Biochemist: The site on this OsmC family protein from Actinomycetes mixes charged side chains with nonpolar patches, largely on helices. How can an antibody cover the greasy parts without paying too much to strip water from the charges?

The target sequence is: MGYAACFGTTLALLGQRGKLRADDAEIDSSVTLIPTDGGRFELGVDLRISLPSVTGEQAVGLVETAHQICPYSNATRGNIDVTLVVNGTRL

The starting antibody Fv, numbered sequentially along each chain, is: VH: QVQLVQSGAEVKKPGSSVKVSCKASGYTFTSRFMHWVRQAPGQGLEWMGWIQPLLEVAQYNEKFKGRVTITADKSTSTAYMELSSLRSEDTAVYYCARGHMSLDYWGQGTTVTVSS VL: DIQMTQSPSSLSASVGDRVTITCKASQNVHSKLAWYQQKPGKAPKSLISSASTLQSGVPSRFSGSGSGTDFTLTISSLQPEDFATYFCQQYLMSPSTFGQGTKVEIK

Co-folded model of the target and the binder:
């Protein structure tokens, strides 16, 4: 299962711990090819997260915590530039 | 105004434990991570870990995992750091600091001295 | 662990001087780099986050630049209150790590 699905599962589990409804999250992912020297490419990933039942700084805290513990986040962190947007707020 | 007020200085013997408190005010306590950072005399800063108080999820520096426990009490807006099996090398000023991953407000520091 | 190496370890400067401090990460940290100021006996104070974003209340003579592994803190015209120790921090990878510090002293 891909990054967005793993991230969504992580959000739902954390939502249960914080008594926040996060199982209704919608995650749009996009991948960008970034040209580099020598005719090669690097990857950029944007994760746009909608948390319709969680607002304000609680949504930011939830997404930032998920990004720290999600296995795909940990696997990509030093290699791929990952941008997170939660409810319209870029982190 | 955001304030982080820490408990007072402690003198401890090797092998004992210390628990430092950090009372937060001026913001929604559960909205940010609370980090703990220490500074040994004449040395730089060493990150110990964080807690997200709402979710009660913590992450620790592997160097301290097994000896450090970070907790939070939402009802009192207070974070705690407990360090066990103290050694003389644990003599330092211990800071709490809030933020998401970078640290925007710091407590005044708590001096912990470990000596026989 | 990502090691953060600051240069120089210390420097002497006069009021009005332009001061440049560098921070090098052992691995790519993208732009997840912060700068802090610490005066003797005091807690660190946040200056810059995200490599270049000046924190509220920090004078505009402070600026940060860089991405990836090489970062710079610049004080465009040193003031008496700027004599302190400066630390960089990477907050991309756990454990978060700090540089060893750069002490800025009066000449």
């Amino acid at each position: 299962m891909g990054y967005a699905a793993c991230f969504g599962t992580t959000l739902a589990l954390l939502g249960q711990r914080g008594k926040l409804r996060a199982d209704d999250a919608e995650i749009d992912s996009s991948v960008t090819l970034i040209p580099t020297d020598g005719g090669r490419f690097e990857l950029g990933v944007d994760l746009r997260i909608s948390l319709p039942s969680v607002t304000g700084e609680q949504a930011v805290g939830l997404v930032e915590t998920a990004h720290q513990i999600c296995p795909y986040s940990n696997a990509t962190r030093g290699n791929i530039d990952v941008t997170l947007v939660v409810n319209g707020t870029r982190l | 105004q955001v304030q982080l007020v820490q408990s007072g200085a402690e003198v401890k013997k090797p092998g004992s434990s210390v628990k430092v408190s950090c009372k937060a005010s001026g913001y929604t306590f559960t909205s940010r991570f609370m980090h703990w950072v220490r500074q040994a005399p004449g040395q730089g800063l060493e990150w110990m870990g964080w807690i997200q108080p709402l979710l009660e999820v913590a992450q620790y520096n592997e160097k301290f995992k097994g000896r450090v426990t970070i907790t939070a009490d939402k009802s009192t807006s207070t974070a705690y750091m407990e360090l066990s099996s103290l050694r003389s090398e644990d003599t330092a000023v211990y800071y709490c600091a809030r933020g998401h991953m970078s640290l925007d407000y710091w407590g005044q520091g708590t001096t912990v001295t470990v000596s026989s | 662990d990502i090691q953060m190496t600051q240069s120089p370890s210390s420097l002497s400067a006069s009021v009005g001087d332009r001061v440049t401090i560098t921070c090098k990460a052992s691995q790519n940290v993208h732009s997840k780099l912060a700068w802090y100021q610490q005066k003797p006996g005091k807690a660190p104070k946040s200056l810059i986050s995200s490599a270049s974003t000046l924190q509220s209340g920090v004078p505009s003579r402070f600026s940060g630049s860089g991405s990836g592994t090489d970062f710079t803190l610049t004080i465009s015209s040193l003031q008496p209150e700027d004599f302190a120790t400066y630390f960089c921090q990477q907050y991309l990878m756990s454990p978060s790590t700090f540089g060893q510090g750069t002490k800025v002293e009066i000449k």

Structural biologist: The structures and outcomes we discuss are computed, so they are plausible predictions that no measurement has confirmed.

Biochemist: What does heavy-chain F33->D / light-chain N28->H do?

Structural biologist: It is predicted to diminish binding. Heavy-chain F33, in CDR-H1, rests against target E64 and T65. Aspartate puts a negative charge beside E64, probably causing repulsion. Light-chain 28, in CDR-L1, loses only a glancing contact with target G78.

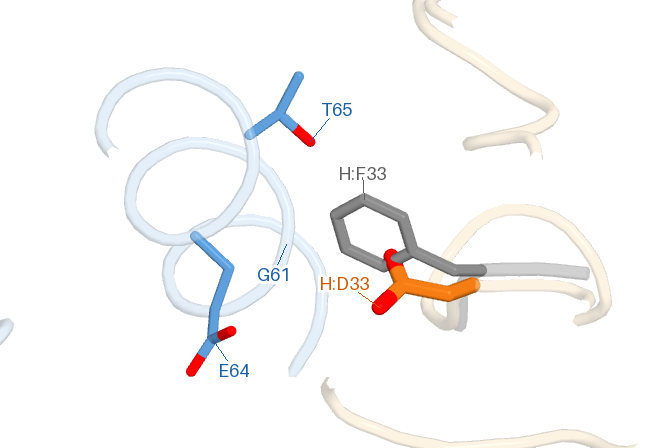
Heavy-chain F33->D near target G61, E64 and T65, with the old side chain gray, the new one orange and target residues blue. In every panel, a dashed line is a polar contact in that particular model; the text follows the consensus of the predictions, so the two can differ.

Biochemist: And heavy-chain S31->N / light-chain L92->G?

Structural biologist: Predicted affinity is about unchanged, so the start remains the baseline. The CDR-H1 asparagine still meets target E57 but lacks serine's hydrogen bond, while the CDR-L3 glycine gives up most of leucine's contact with target R77.

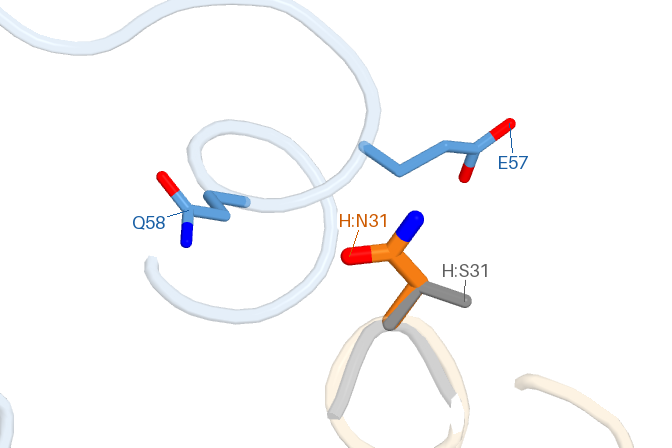
Heavy-chain S31->N beside target E57 and Q58.

Biochemist: What about heavy-chain F33->H / V57->E / Q59->Y?

Structural biologist: The modelled interaction gets weaker. Histidine adds a hydrogen bond to target T65, while in CDR-H2 glutamate pairs with target R17 and tyrosine reaches I69. However, heavy-chain L55 loses target R17 and L62, which may offset those additions.

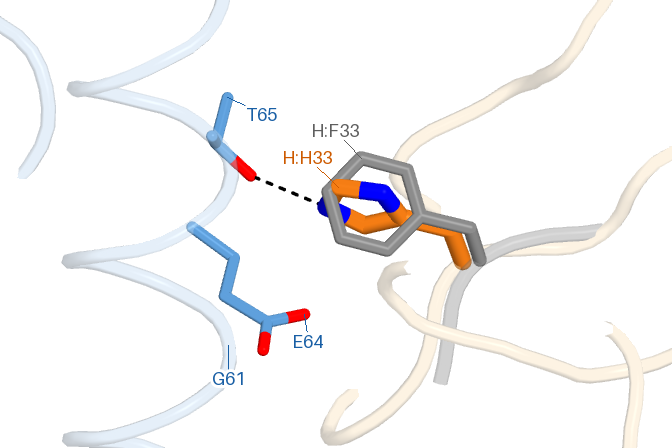
Heavy-chain F33->H with target G61, E64 and T65.

Biochemist: How does heavy-chain F33->I / E56->V fare?

Structural biologist: Predicted affinity decreases. Isoleucine only grazes target T65, and heavy-chain 55 and 56 lose their backbone hydrogen bonds to target R17. A branched side chain may substitute poorly for the flat ring.

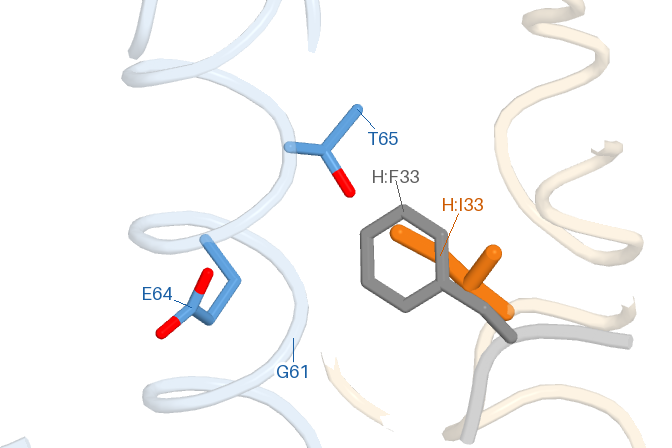
Heavy-chain F33->I facing target G61, E64 and T65.

Biochemist: And heavy-chain L54->W / H100->D?

Structural biologist: That is a predicted loss. The CDR-H2 tryptophan adds contacts with target G18 and L62, but in CDR-H3, aspartate replaces a hydrogen bond to target E64 with a like charge. Heavy-chain R32 also loses its salt bridge to target E57. Those costs plausibly outweigh the extra packing.

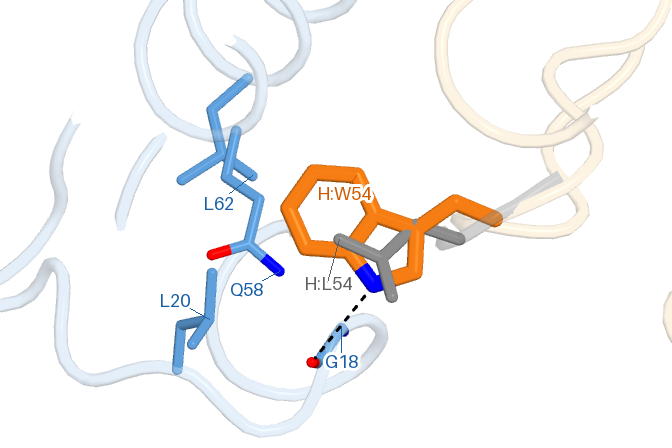
Heavy-chain L54->W among target G18, L20, Q58 and L62.

Biochemist: What comes of heavy-chain H100->R / light-chain H30->W?

Structural biologist: It is predicted to boost binding and becomes the baseline. Arginine makes a salt bridge with target E64, where histidine made a hydrogen bond. In CDR-L1, the larger tryptophan covers target I80 as well as D81. Either swap could be responsible.

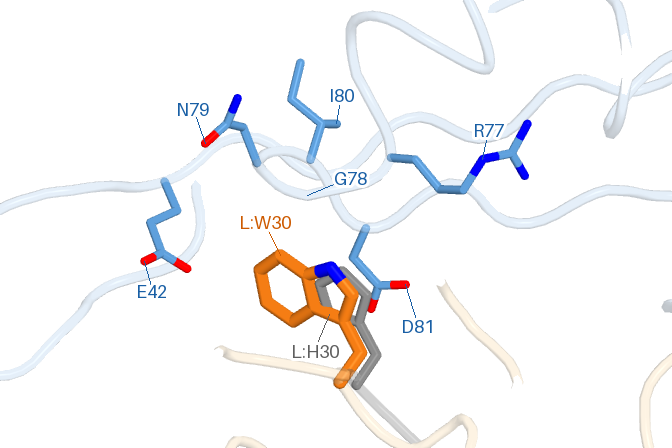
Light-chain H30->W near target R77, I80 and D81.

Biochemist: And heavy-chain Q52->M / L55->F?

Structural biologist: Predicted affinity increases, and both CDR-H2 swaps carry forward. Methionine settles against target G61 and T65, which glutamine only brushed. Phenylalanine keeps target L14, L62 and T65 and adds G18 and L20, though the backbone hydrogen bond to R17 goes. Fuller nonpolar packing likely helps.

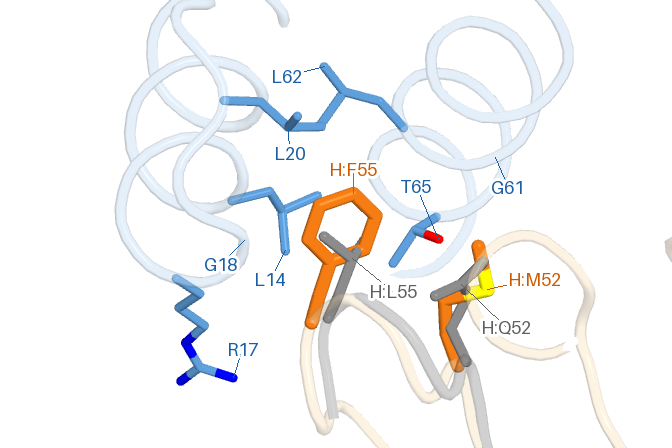
Heavy-chain Q52->M / L55->F with target L14, G18, L20, G61, L62 and T65.

Biochemist: How about heavy-chain S31->L / Q59->R?

Structural biologist: The modelled interaction stays much the same, and neither swap is kept. Leucine adds target Q58 and arginine reaches target I69, while heavy-chain V57 slips off target T65.

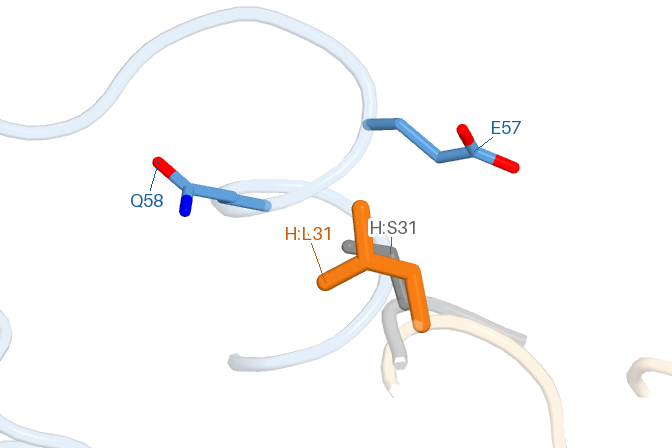
Heavy-chain S31->L next to target E57 and Q58.

Biochemist: What about heavy-chain F55->K / light-chain L92->F?

Structural biologist: Predicted affinity decreases sharply. This variant cannot be placed reliably on the target, so contacts cannot explain it. Burying lysine's charge among the target leucines that phenylalanine covered is one plausible cost.

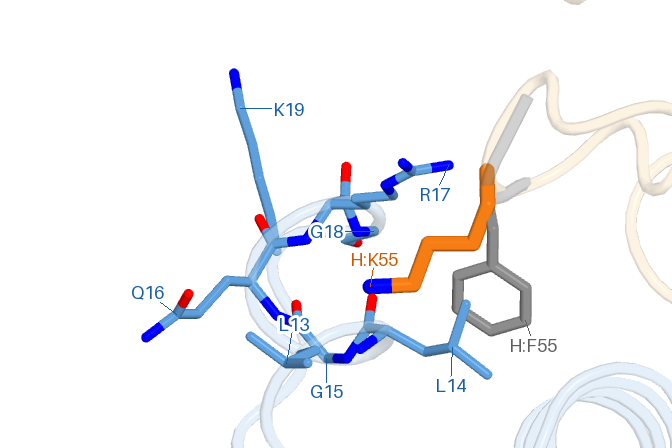
Heavy-chain F55->K, overlaid on the baseline's pose, near target L14, R17 and G18.

Biochemist: And heavy-chain R32->S / F33->H?

Structural biologist: This variant is predicted to diminish binding. Serine drops the salt bridge to target E57, and heavy-chain R100 loses its own to target E64. Histidine hydrogen-bonds to target T65 but leaves Q68, and that new bond apparently cannot compensate.

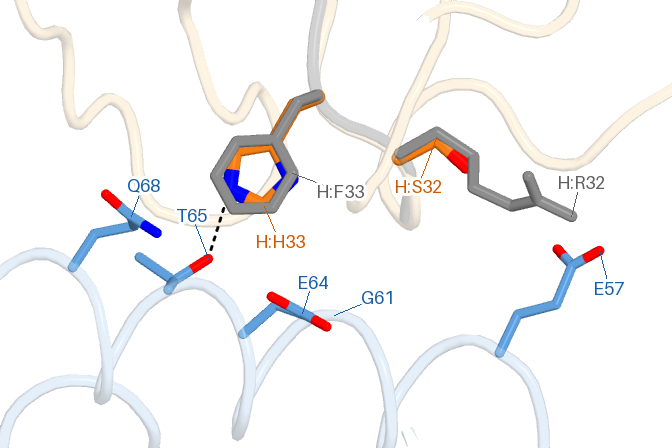
Heavy-chain R32->S / F33->H with target E57, E64, T65 and Q68.

Biochemist: What does heavy-chain S31->F / F33->V do?

Structural biologist: It gives a large predicted loss. The new phenylalanine adds target Q58, but valine holds none of the old ring's contacts with target E64, T65 and Q68. That gap is the likelier cause.

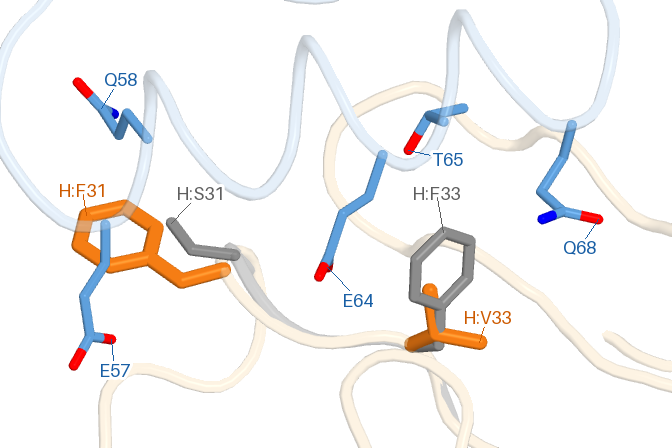
Heavy-chain S31->F / F33->V along target E57, Q58, E64, T65 and Q68.

Biochemist: And heavy-chain Q59->F / light-chain L92->I?

Structural biologist: The modelled interaction gets weaker. Phenylalanine finds no lasting partner where glutamine skimmed target Q68, isoleucine loosens the contact with target R77, and heavy-chain V57 leaves target T65. These small losses may add up.

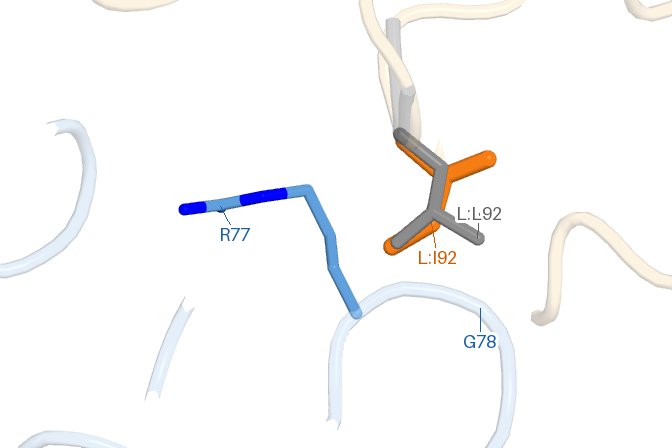
Light-chain L92->I beside target R77 and G78.

Biochemist: How about heavy-chain R32->H / R100->W / light-chain N28->R?

Structural biologist: The modelled interaction gets stronger, making this the baseline. The heavy chain gives up its salt bridges to target E57 and E64, but histidine still touches E57, and tryptophan spreads across E57, V60, G61 and E64. Lacking a side chain, target G61 probably leaves room for the broad ring. Light-chain 28, previously unengaged, forms a salt bridge with target E42. The contributions cannot be separated.

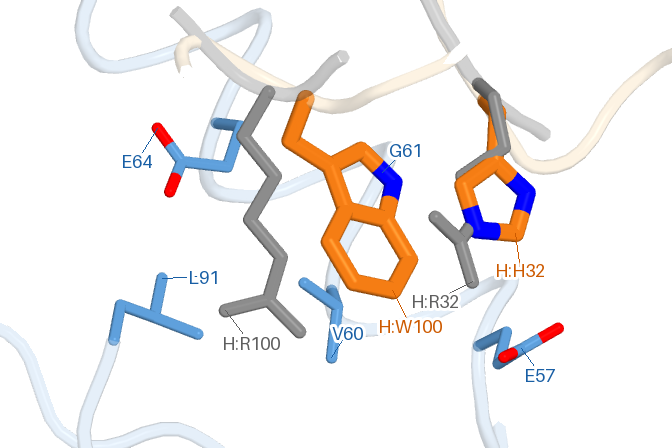
Heavy-chain R32->H / R100->W against target E57, V60, G61 and E64.

Biochemist: And heavy-chain F55->L / W100->S / light-chain R28->N?

Structural biologist: Predicted affinity decreases. Leucine regains the backbone hydrogen bond to target R17 but loses G18, serine scarcely reaches target E64, and the bridge to target E42 disappears. New hydrogen bonds elsewhere seem insufficient to make up for that.

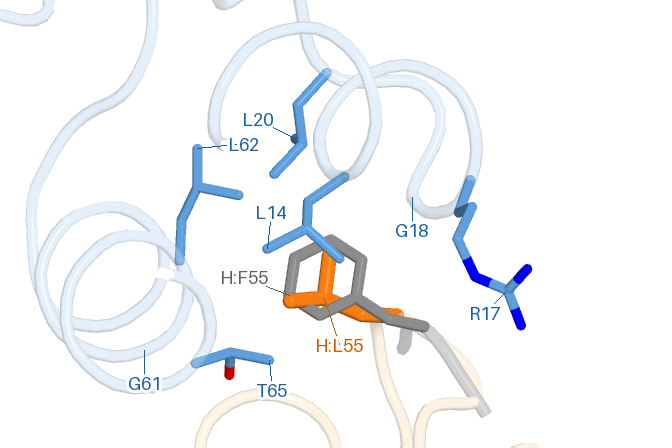
Heavy-chain F55->L among target L14, R17, G18, L62 and T65.

Biochemist: What comes of heavy-chain F33->V / F55->E?

Structural biologist: It is predicted to diminish binding greatly. No dependable arrangement of the complex emerges, so I can only infer that removing both rings and bringing a charge toward target L14 and L62 is costly.

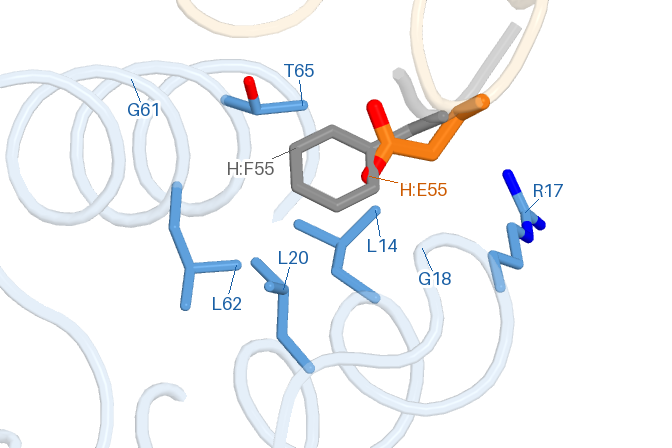
Heavy-chain F55->E, overlaid on the baseline's pose, near target L14, R17 and L62.

Biochemist: And heavy-chain F55->M / W100->S / light-chain M93->N?

Structural biologist: The result is a predicted loss. Methionine keeps most of phenylalanine's partners and adds target R17, but serine abandons nearly all the surface that tryptophan covered. In CDR-L3, asparagine hardly meets target R77, where methionine rested. Reduced coverage is the likely reason.

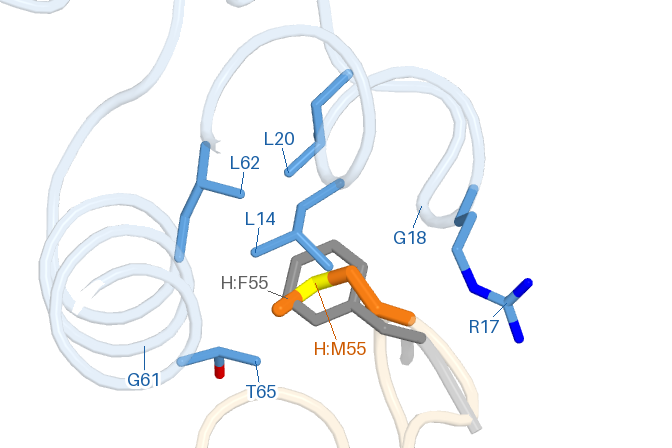
Heavy-chain F55->M with target L14, R17, L62 and T65.

Biochemist: How does heavy-chain H32->R / M101->I fare?

Structural biologist: The modelled interaction gets weaker. Arginine restores the salt bridge to target E57, and the CDR-H3 isoleucine touches target Q68 as methionine did. However, heavy-chain W100 loses target E64 and heavy-chain L54 loses target L20, suggesting that nearby packing is disturbed.

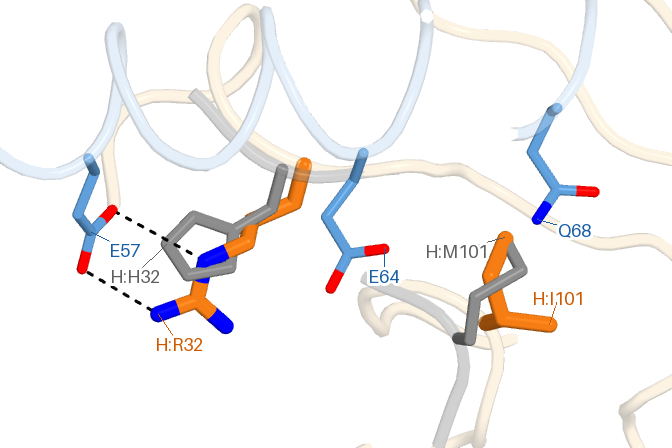
Heavy-chain H32->R / M101->I near target E57, E64 and Q68.

Biochemist: Which design comes out best overall?

Structural biologist: The one carrying heavy-chain R32->H / Q52->M / L55->F / H100->W and light-chain N28->R / H30->W, a large predicted gain over the start.

Its sequence is: VH: QVQLVQSGAEVKKPGSSVKVSCKASGYTFTSHFMHWVRQAPGQGLEWMGWIMPLFEVAQYNEKFKGRVTITADKSTSTAYMELSSLRSEDTAVYYCARGWMSLDYWGQGTTVTVSS VL: DIQMTQSPSSLSASVGDRVTITCKASQRVWSKLAWYQQKPGKAPKSLISSASTLQSGVPSRFSGSGSGTDFTLTISSLQPEDFATYFCQQYLMSPSTFGQGTKVEIK

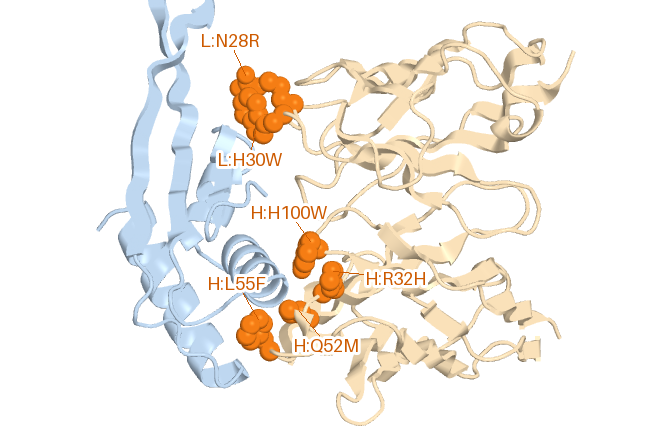
The whole final complex, with the target pale blue, the binder pale orange and side chains that differ from the start as orange spheres.

Biochemist: So what does this target want from a binder?

Structural biologist: The predictions favor broad, uncharged side chains against its helices: phenylalanine at heavy-chain 33 over target E64, T65 and Q68, phenylalanine at heavy-chain 55 by target L14 and L62, and methionine at heavy-chain 52 with tryptophan at heavy-chain 100 around target G61. On the light chain, they favor R28 pairing with target E42, W30 covering target I80 and D81, and L92 and M93 against target R77, although glycine at light-chain 92 appears tolerated. Because the swaps come in groups, each preference is an inference.

They disfavor acids beside target E64, charges at heavy-chain 55, and small replacements for the rings at heavy-chain 33 and 100. An extra hydrogen bond or salt bridge is generally not predicted to pay if it costs that packing.